Substitutions in a nanobody against periplasmic mercury ion-binding protein

A proline in a surface loop marks this site on the periplasmic mercury ion-binding protein of Pseudomonadota. Around it lie a second loop, a short stretch of strand and the acidic end of a helix.

Target sequence: MKKLFAALALAAVAPAWAAMQTVTLSVPGMTCETCPITVKHALSKVDGVSKTEVSFEKRQAVVTFDDAKTSVQKLIKATEDAGYPSSVKH

Starting nanobody: EVQVVESGGGLVQPGGSLRLSCAASGFTSSFSRIWLGWYRQAPGNQHERVAIISTSGRTFYPDSVKGRFTISRDNAKNTGYLQMNSLKSEDTAVYYCAAFLAGDDLKAYWGQGTQVTVSS

Predicted starting complex, target first:
Amino acid sequence: MKKLFAALALAAVAPAWAAMQTVTLSVPGMTCETCPITVKHALSKVDGVSKTEVSFEKRQAVVTFDDAKTSVQKLIKATEDAGYPSSVKH
Amino acid sequence: EVQVVESGGGLVQPGGSLRLSCAASGFTSSFSRIWLGWYRQAPGNQHERVAIISTSGRTFYPDSVKGRFTISRDNAKNTGYLQMNSLKSEDTAVYYCAAFLAGDDLKAYWGQGTQVTVSS
Repeated sequence: MKKLFAALALAAVAPAWAAMQTVTLSVPGMTCETCPITVKHALSKVDGVSKTEVSFEKRQAVVTFDDAKTSVQKLIKATEDAGYPSSVKH
Repeated sequence: EVQVVESGGGLVQPGGSLRLSCAASGFTSSFSRIWLGWYRQAPGNQHERVAIISTSGRTFYPDSVKGRFTISRDNAKNTGYLQMNSLKSEDTAVYYCAAFLAGDDLKAYWGQGTQVTVSS
């Protein structure tokens, strides 16, 4: 009785490793003094965000986040859902 | 080059109405990919955002104008509108239209402004 045990090469799907990421978002619609409060609140509510720094002068938000819990696309959606379109600044 | 031009400003009595228009031209993307906003600035004050409309038509207003101002868009005409009802003296300002082109590199385009004066 021959049993051929073919070594099944399991293609290990590499898990997405969690990493703290920092992104700068351009938020050109933040032209009022109270606008940064709304943007900061919207970003800070996203699960996986640990730090949000919003600059009225630069029209920017610097966000530190856990990329296993959230993504840049979800951060952009959060500002949009508060009425502030945004994009990544490099 | 993208251009944004406001029109429809003027003098109106308290309680009156005005409709502002925002004509956008010169963009390479569909108008439906643009967020539109209305901002105002009175002398000695900061900018205030009074309305914004998303690409999907969602609208956002501050409490100062909610229920009185309505933003809308006509994508076929590349035009946005601000209907201002029940105007008050504190609505006196220069009103600016802003267009934000959605995409990988968000661009903002601002008009020159149109004066709205609410006075008896």

Every structure and every change in binding described here is computed, and none is measured. Residues are numbered sequentially along each chain, without an antibody numbering scheme. Each round modifies the template, meaning the best design so far, and is judged against it.

1. The binder's R58, in CDR2, forms a salt bridge with target D81 and lies near the like charge of target K77. Is R58Y affinity-enhancing, affinity-reducing or affinity-neutral? Strongly affinity-reducing, by prediction. No reliable binding geometry emerges. Tyrosine cannot replace the charge pairing, which probably outweighs any repulsion from K77.

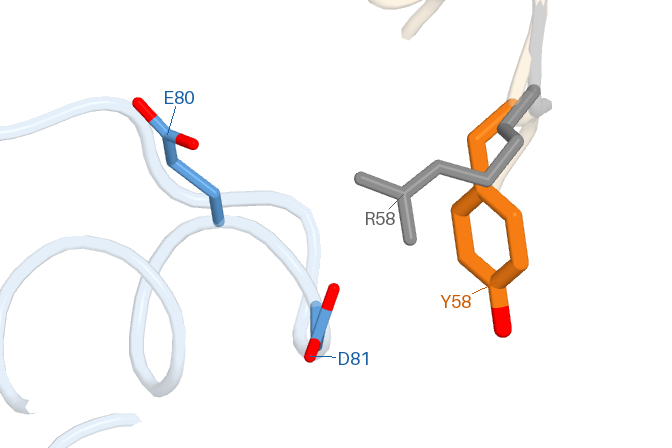
R58Y is laid onto the template's pose near target E80 and D81, with the old side chain grey, the new one orange and target residues blue. The close-ups each come from a single predicted structure, whose polar contacts are dashed; the text goes by what most predictions agree on, which may be fewer bonds.

2. The binder's F60, also in CDR2, rests on target D81, A82 and G83, where the helix ends. Does F60V favour binding or disfavour it? It heavily disfavours predicted binding, and the variant cannot be placed with confidence. Valine is hydrophobic but probably too short to cover the surface that the ring spans.

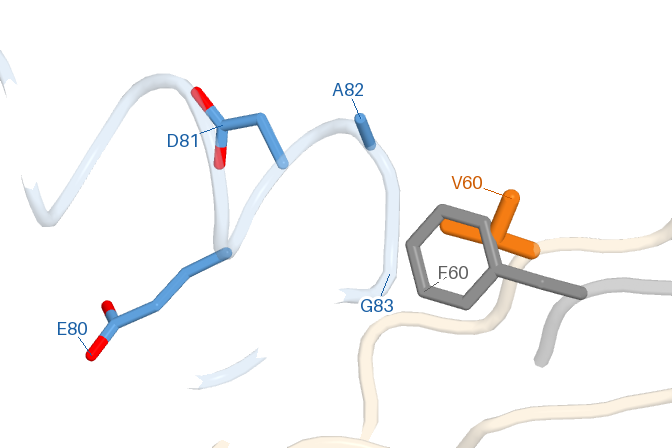
F60V is shown with target E80, D81, A82 and G83.

3. In the binder's CDR1, W35 lies against target E80, G83 and P85. Is binding diminished in the W35N variant? Yes, predicted binding is greatly diminished, with no dependable arrangement of the complex. A small polar amide is presumably a poor replacement for a broad ring lying over glycine and proline.

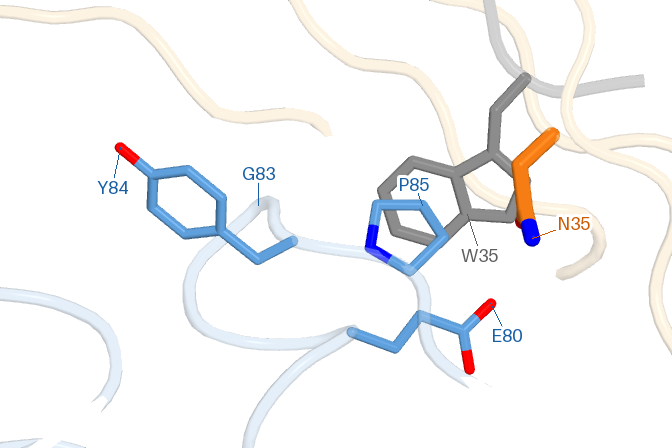
W35N is shown with target E80, G83, Y84 and P85.

4. The binder's T55, in CDR2, has no steady target contact, while its D104, in CDR3, grazes target S87 and V88. How should T55H+D104Y be categorised? As about affinity-neutral in the model, so neither substitution is kept. H55 still has no steady partner, and Y104 leans on target H90. An added contact at the rim need not bring a gain.

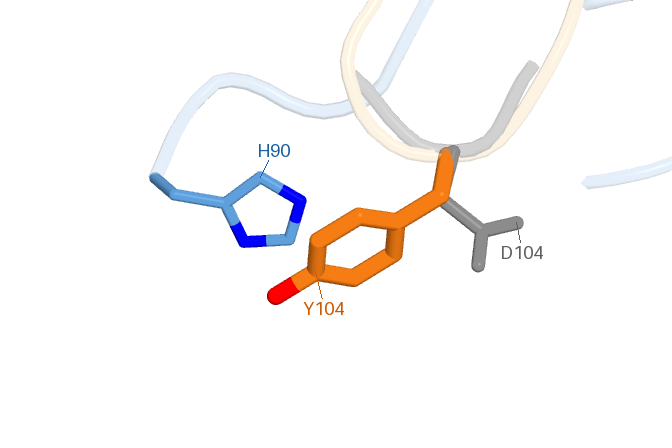
D104Y is shown beside target H90.

5. R58Y+D105L replaces the binder arginine paired with target D81 and a CDR3 aspartate that brushes target S87. Does it favour binding or disfavour it? The prediction is strongly unfavourable, and the binding geometry is uncertain. R58Y did comparable harm alone, so losing the salt bridge may be explanation enough, leaving the effect of D105L unknown.

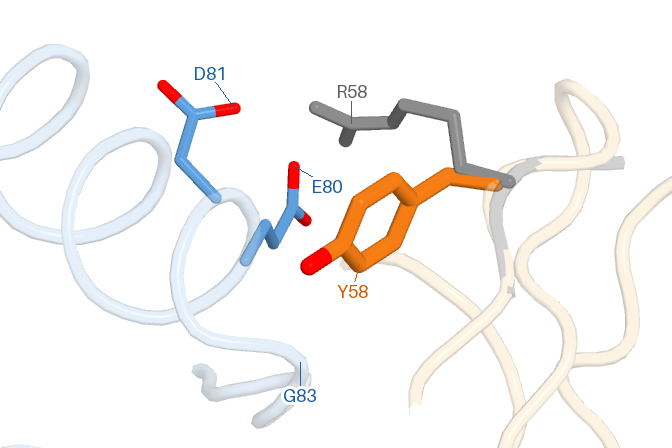
R58Y is laid onto the template's pose near target E80, D81 and G83.

6. The binder's L106, in CDR3, touches target P28, P85 and S86, and its backbone hydrogen-bonds to target S87. Is binding diminished in the L106I variant? No; predicted binding is enhanced, and this variant becomes the template. I106 keeps those interactions and also packs against S87. Branching closer to the backbone may improve the fit and favour an extended conformation beside the target strand.

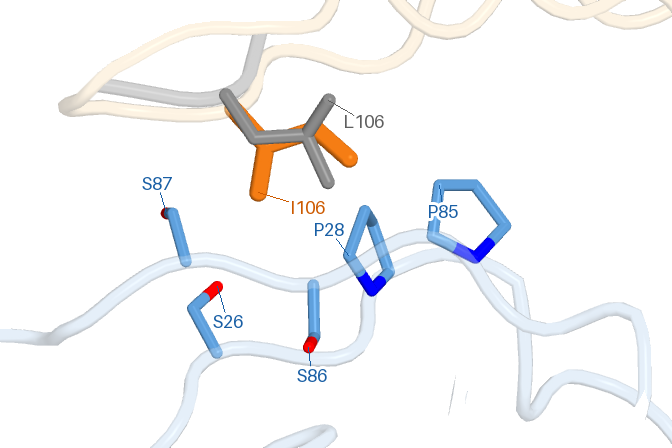
L106I is shown with target S26, P28, P85, S86 and S87.

7. W35F+D105T alters the binder ring covering target E80, G83 and P85, along with the aspartate at the edge of target S87. Does it enhance affinity, reduce it or leave it alone? It sharply reduces computed affinity, and no trustworthy complex results. Phenylalanine may be too small to stand in for tryptophan, although D105T could share the blame.

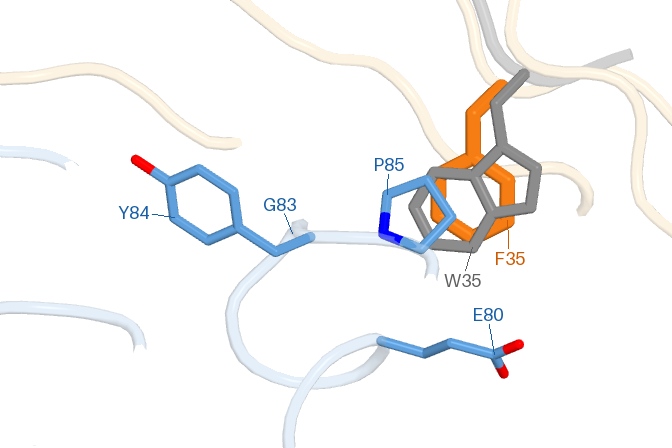
W35F is shown against target E80, G83, Y84 and P85.

8. The binder's F60 covers the end of the target helix, and its D104 skims target S87 and V88. Does F60T+D104W favour binding or disfavour it? It greatly disfavours modelled binding, leaving the nanobody without a convincing placement. Threonine resembles the valine of round 2 in shape and probably leaves a similar gap, but the bulky new tryptophan may also interfere.

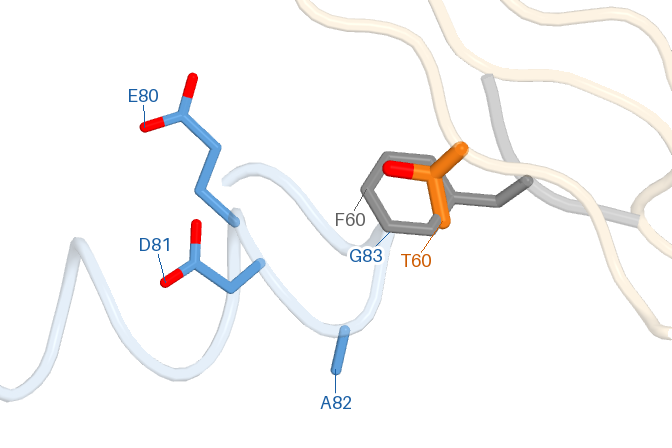
F60T is shown beside target E80, D81, A82 and G83.

9. W35L+F60Y changes both binder rings that meet target G83. Is binding diminished in this variant? Yes, severely so in the prediction, and the new contacts cannot be assigned reliably. Leucine lacks the flat face of tryptophan, while tyrosine adds a hydroxyl that needs room and a partner. Either could be responsible.

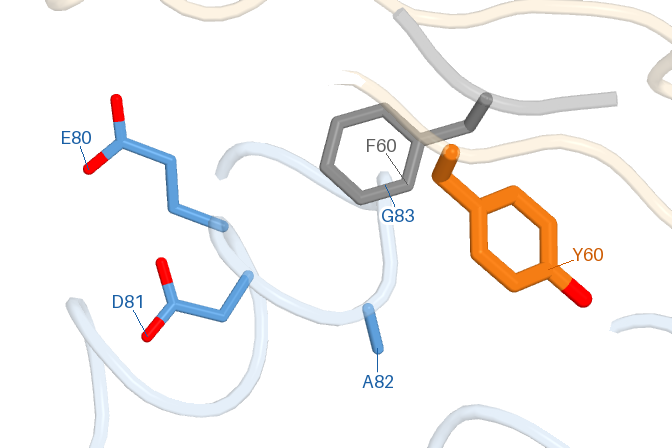
F60Y is shown with target E80, D81, A82 and G83.

10. The binder's D105 makes only glancing contact with target S87. Is D105E affinity-enhancing, affinity-reducing or affinity-neutral? Roughly affinity-neutral, as computed, so the template stays. Glutamate keeps the charge and reaches target H90 with its longer side chain. As in round 4, touching that histidine brings no evident benefit.

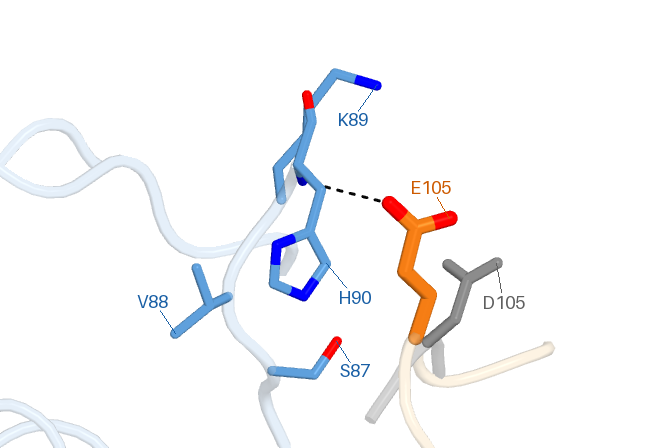
D105E is shown with target S87, V88, K89 and H90.

11. F60L+G103L replaces the binder ring on target D81, A82 and G83, plus a CDR3 glycine that just reaches target S87. Does it favour binding or disfavour it? It disfavours predicted binding by a wide margin. L60 retains only A82, L103 remains marginal at S87, and binder H47 gains contact with target T31. Reduced coverage of the helix end is the likeliest cause, though losing glycine's flexibility could also matter.

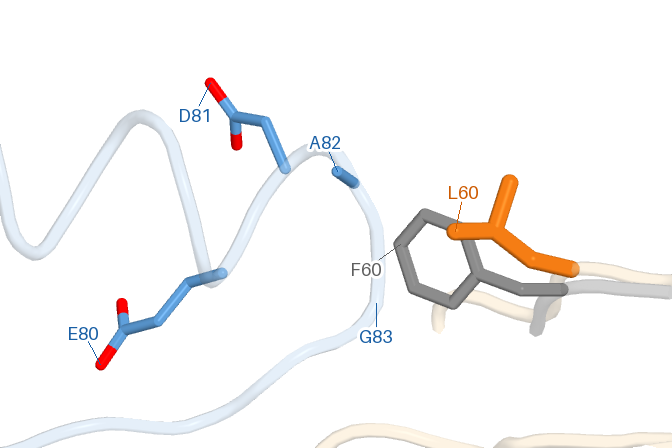
F60L is shown near target E80, D81, A82 and G83.

12. The binder's I106 sits on target P28 and P85 through S87, and its CDR3 neighbour A108 also touches P28. Is binding diminished in the I106V+A108M variant? No, predicted binding is about the same, and the template is retained. V106 preserves the packing and the backbone hydrogen bond, while M108 extends to target G29 and T31. The site appears to accommodate methionine without an obvious reward.

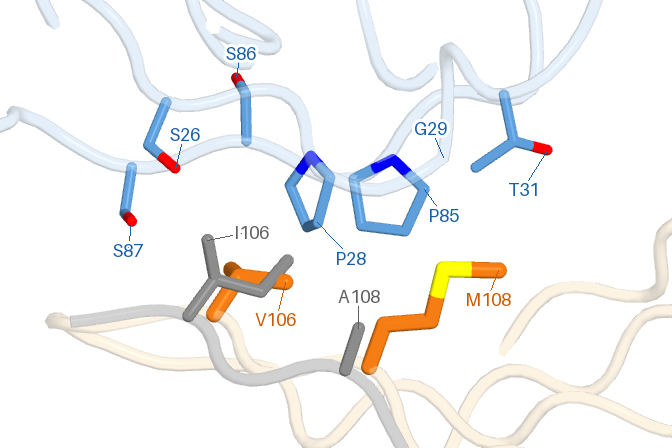
I106V+A108M is shown with target P28, G29, T31, P85 and their neighbours.

13. I106V+A108L changes the same binder residues, both in contact with target P28. Which affinity category does it fall into? Approximately neutral in the model, and it is not carried forward. V106 again keeps its partners, L108 touches only P28, and binder I52 loses contact with target G83. Together, these rounds suggest some latitude in hydrophobic size at position 108.

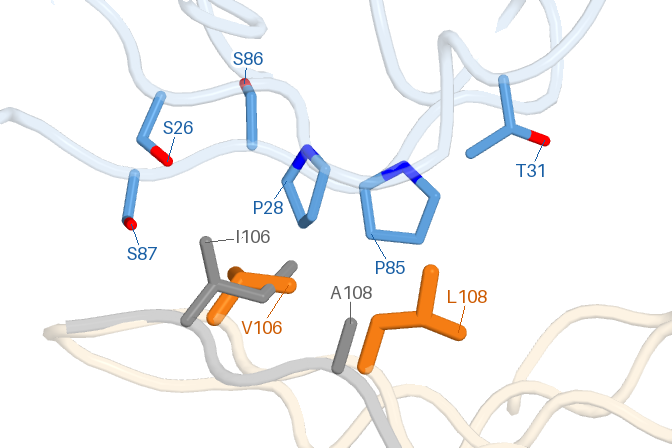
I106V+A108L is shown with target P28, T31, P85 and their neighbours.

14. Besides packing against target P28 and P85 through S87, the binder's I106 hydrogen-bonds to S87 through its backbone. Does I106P favour binding or disfavour it? It strongly disfavours computed binding. P106 loses all these interactions and meets target S26 instead, while binder I52 leaves target G83. Proline has no amide hydrogen and restricts the backbone, which probably disrupts pairing with the target strand.

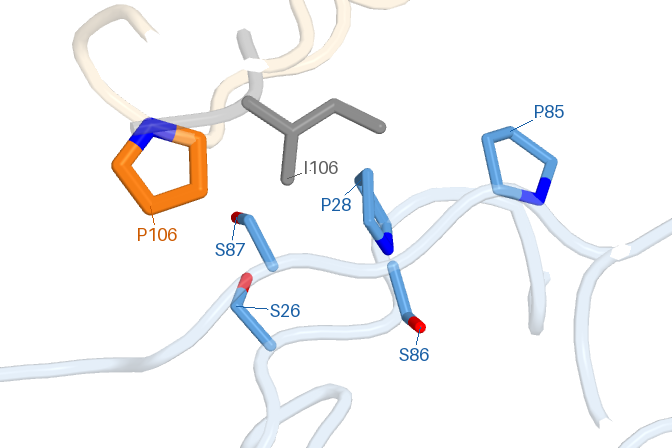
I106P is shown with target S26, P28, P85, S86 and S87.

15. The binder's L36, in CDR1, has no steady target contact, and its D105 grazes target S87. Is binding diminished in the L36V+D105E variant? No; it is predicted to be enhanced, and both substitutions join L106I in the template. V36 makes no steady contact either, E105 brushes target S87, V88 and H90, and binder H47 gains a hydrogen bond to target T31. Since D105E alone was neutral, L36V seems to matter, by itself or in combination. It may subtly reshape the binding face, but its own contacts offer no explanation.

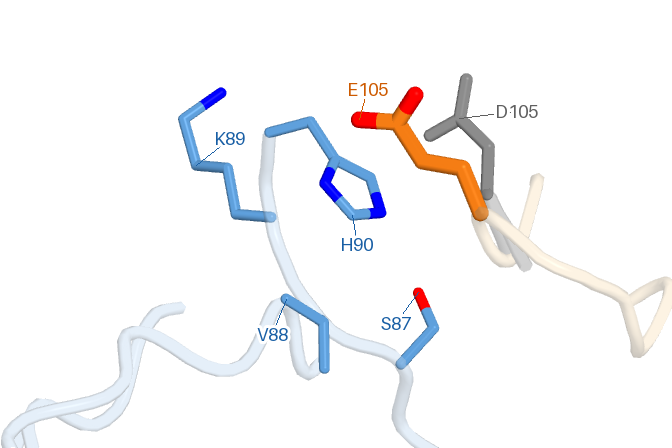
D105E is shown alongside target S87, V88, K89 and H90.

16. The binder's W35 spans target E80, G83 and P85. Is W35Y affinity-enhancing, affinity-reducing or affinity-neutral? It is predicted to be strongly affinity-reducing, and no credible bound arrangement is found. This lone substitution suggests that aromatic character is insufficient, and that the size and shape of tryptophan's fused rings matter.

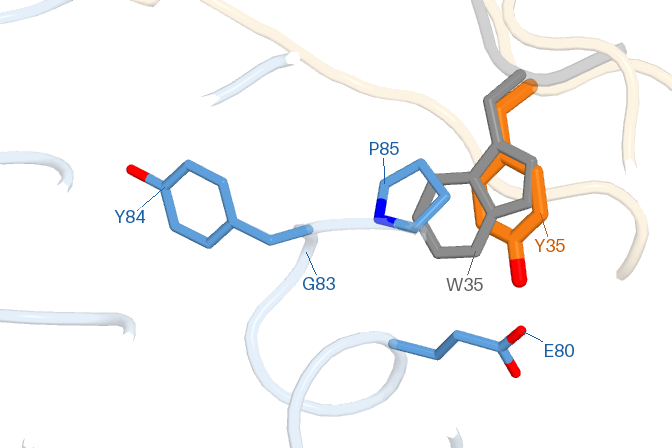
W35Y is shown beside target E80, G83, Y84 and P85.

17. In CDR3, the binder's F100 contacts target P28, G29 and P85, while its E105 skims target S87, V88 and H90. Does F100K+E105L favour binding or disfavour it? It heavily disfavours binding in the model, leaving the interface unresolved. Lysine would put a charge against largely nonpolar proline rings, a plausible cause, although E105L is not tested separately.

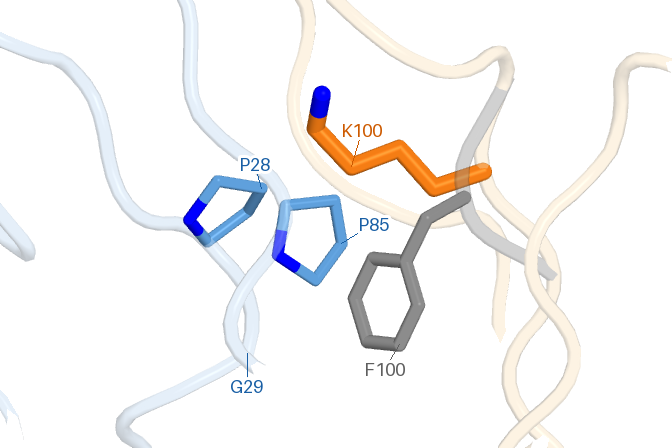
F100K is laid onto the template's pose near target P28, G29 and P85.

18. F100R+D104P replaces the binder ring on target P28, G29 and P85, and an aspartate lightly touching target S87, V88 and H90. Is binding diminished? Yes, expected binding is far weaker, and the variant's placement is unreliable. Arginine probably suits the proline patch no better than lysine, and P104 may also distort CDR3.

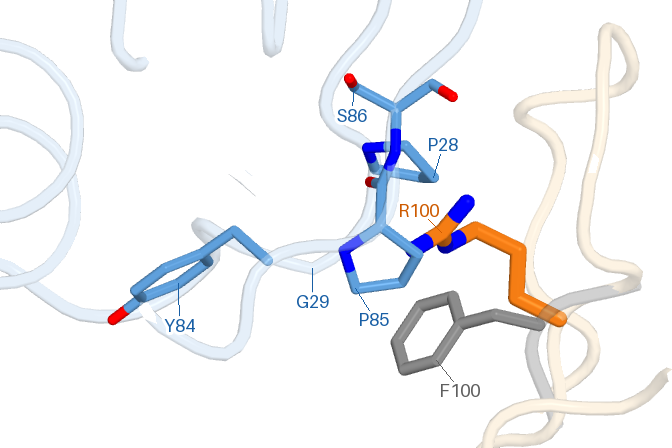
F100R is laid onto the template's pose near target P28, G29, Y84, P85 and S86.

19. The binder's F60 lies over target D81, A82 and G83, and its G103 scarcely meets target S87. How should F60R+G103N be categorised? As strongly affinity-reducing in the prediction, with no well-defined complex. Arginine might seem a match for D81, but binder R58 already pairs with it, and this position apparently calls for ring packing. A contribution from G103N cannot be excluded.

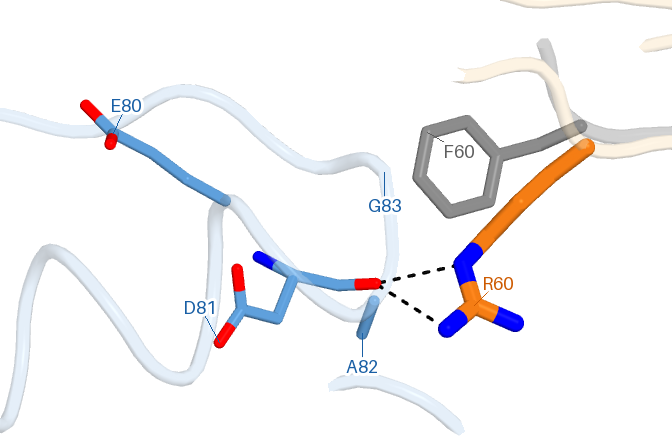
F60R is shown with target E80, D81, A82 and G83.

The best design overall is the template from round 15, carrying L36V+D105E+L106I. Its predicted binding is far better than that of the starting nanobody, and its modelled interface is moderately confident.

Final sequence: EVQVVESGGGLVQPGGSLRLSCAASGFTSSFSRIWVGWYRQAPGNQHERVAIISTSGRTFYPDSVKGRFTISRDNAKNTGYLQMNSLKSEDTAVYYCAAFLAGDEIKAYWGQGTQVTVSS

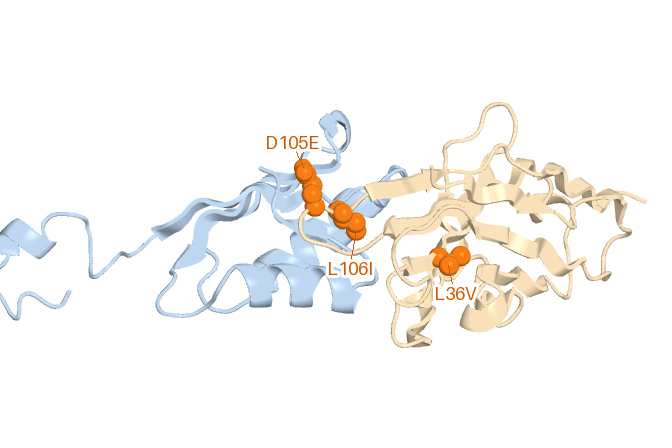
The whole final complex is shown with the target pale blue, the binder pale orange and the side chains that differ from the start as orange spheres.

The predictions favour a binder that lays broad rings over this target's prolines and glycines. That means tryptophan at 35 against target G83 and P85, phenylalanine at 60 over the helix end and, on the evidence of paired substitutions only, phenylalanine at 100 against target P28, G29 and P85. They also favour arginine at 58 to pair with target D81. At binder position 106, isoleucine is preferred to leucine, with the backbone hydrogen bond to target S87 intact, and valine appears tolerable. Valine at 36 is favoured in the company of glutamate at 105.

The binder's framework completes the modelled interface, with hydrogen bonds from Y39, Q46, H47 and R49 to target G29, E33, T31 and G83 respectively, though no round substitutes these residues. Reaching target H90 or enlarging binder position 108 shows no clear predicted benefit. The changes to avoid, according to the predictions, are smaller side chains at 35 or 60, a positive charge at 60 or 100, loss of the charge at 58, and proline at 106.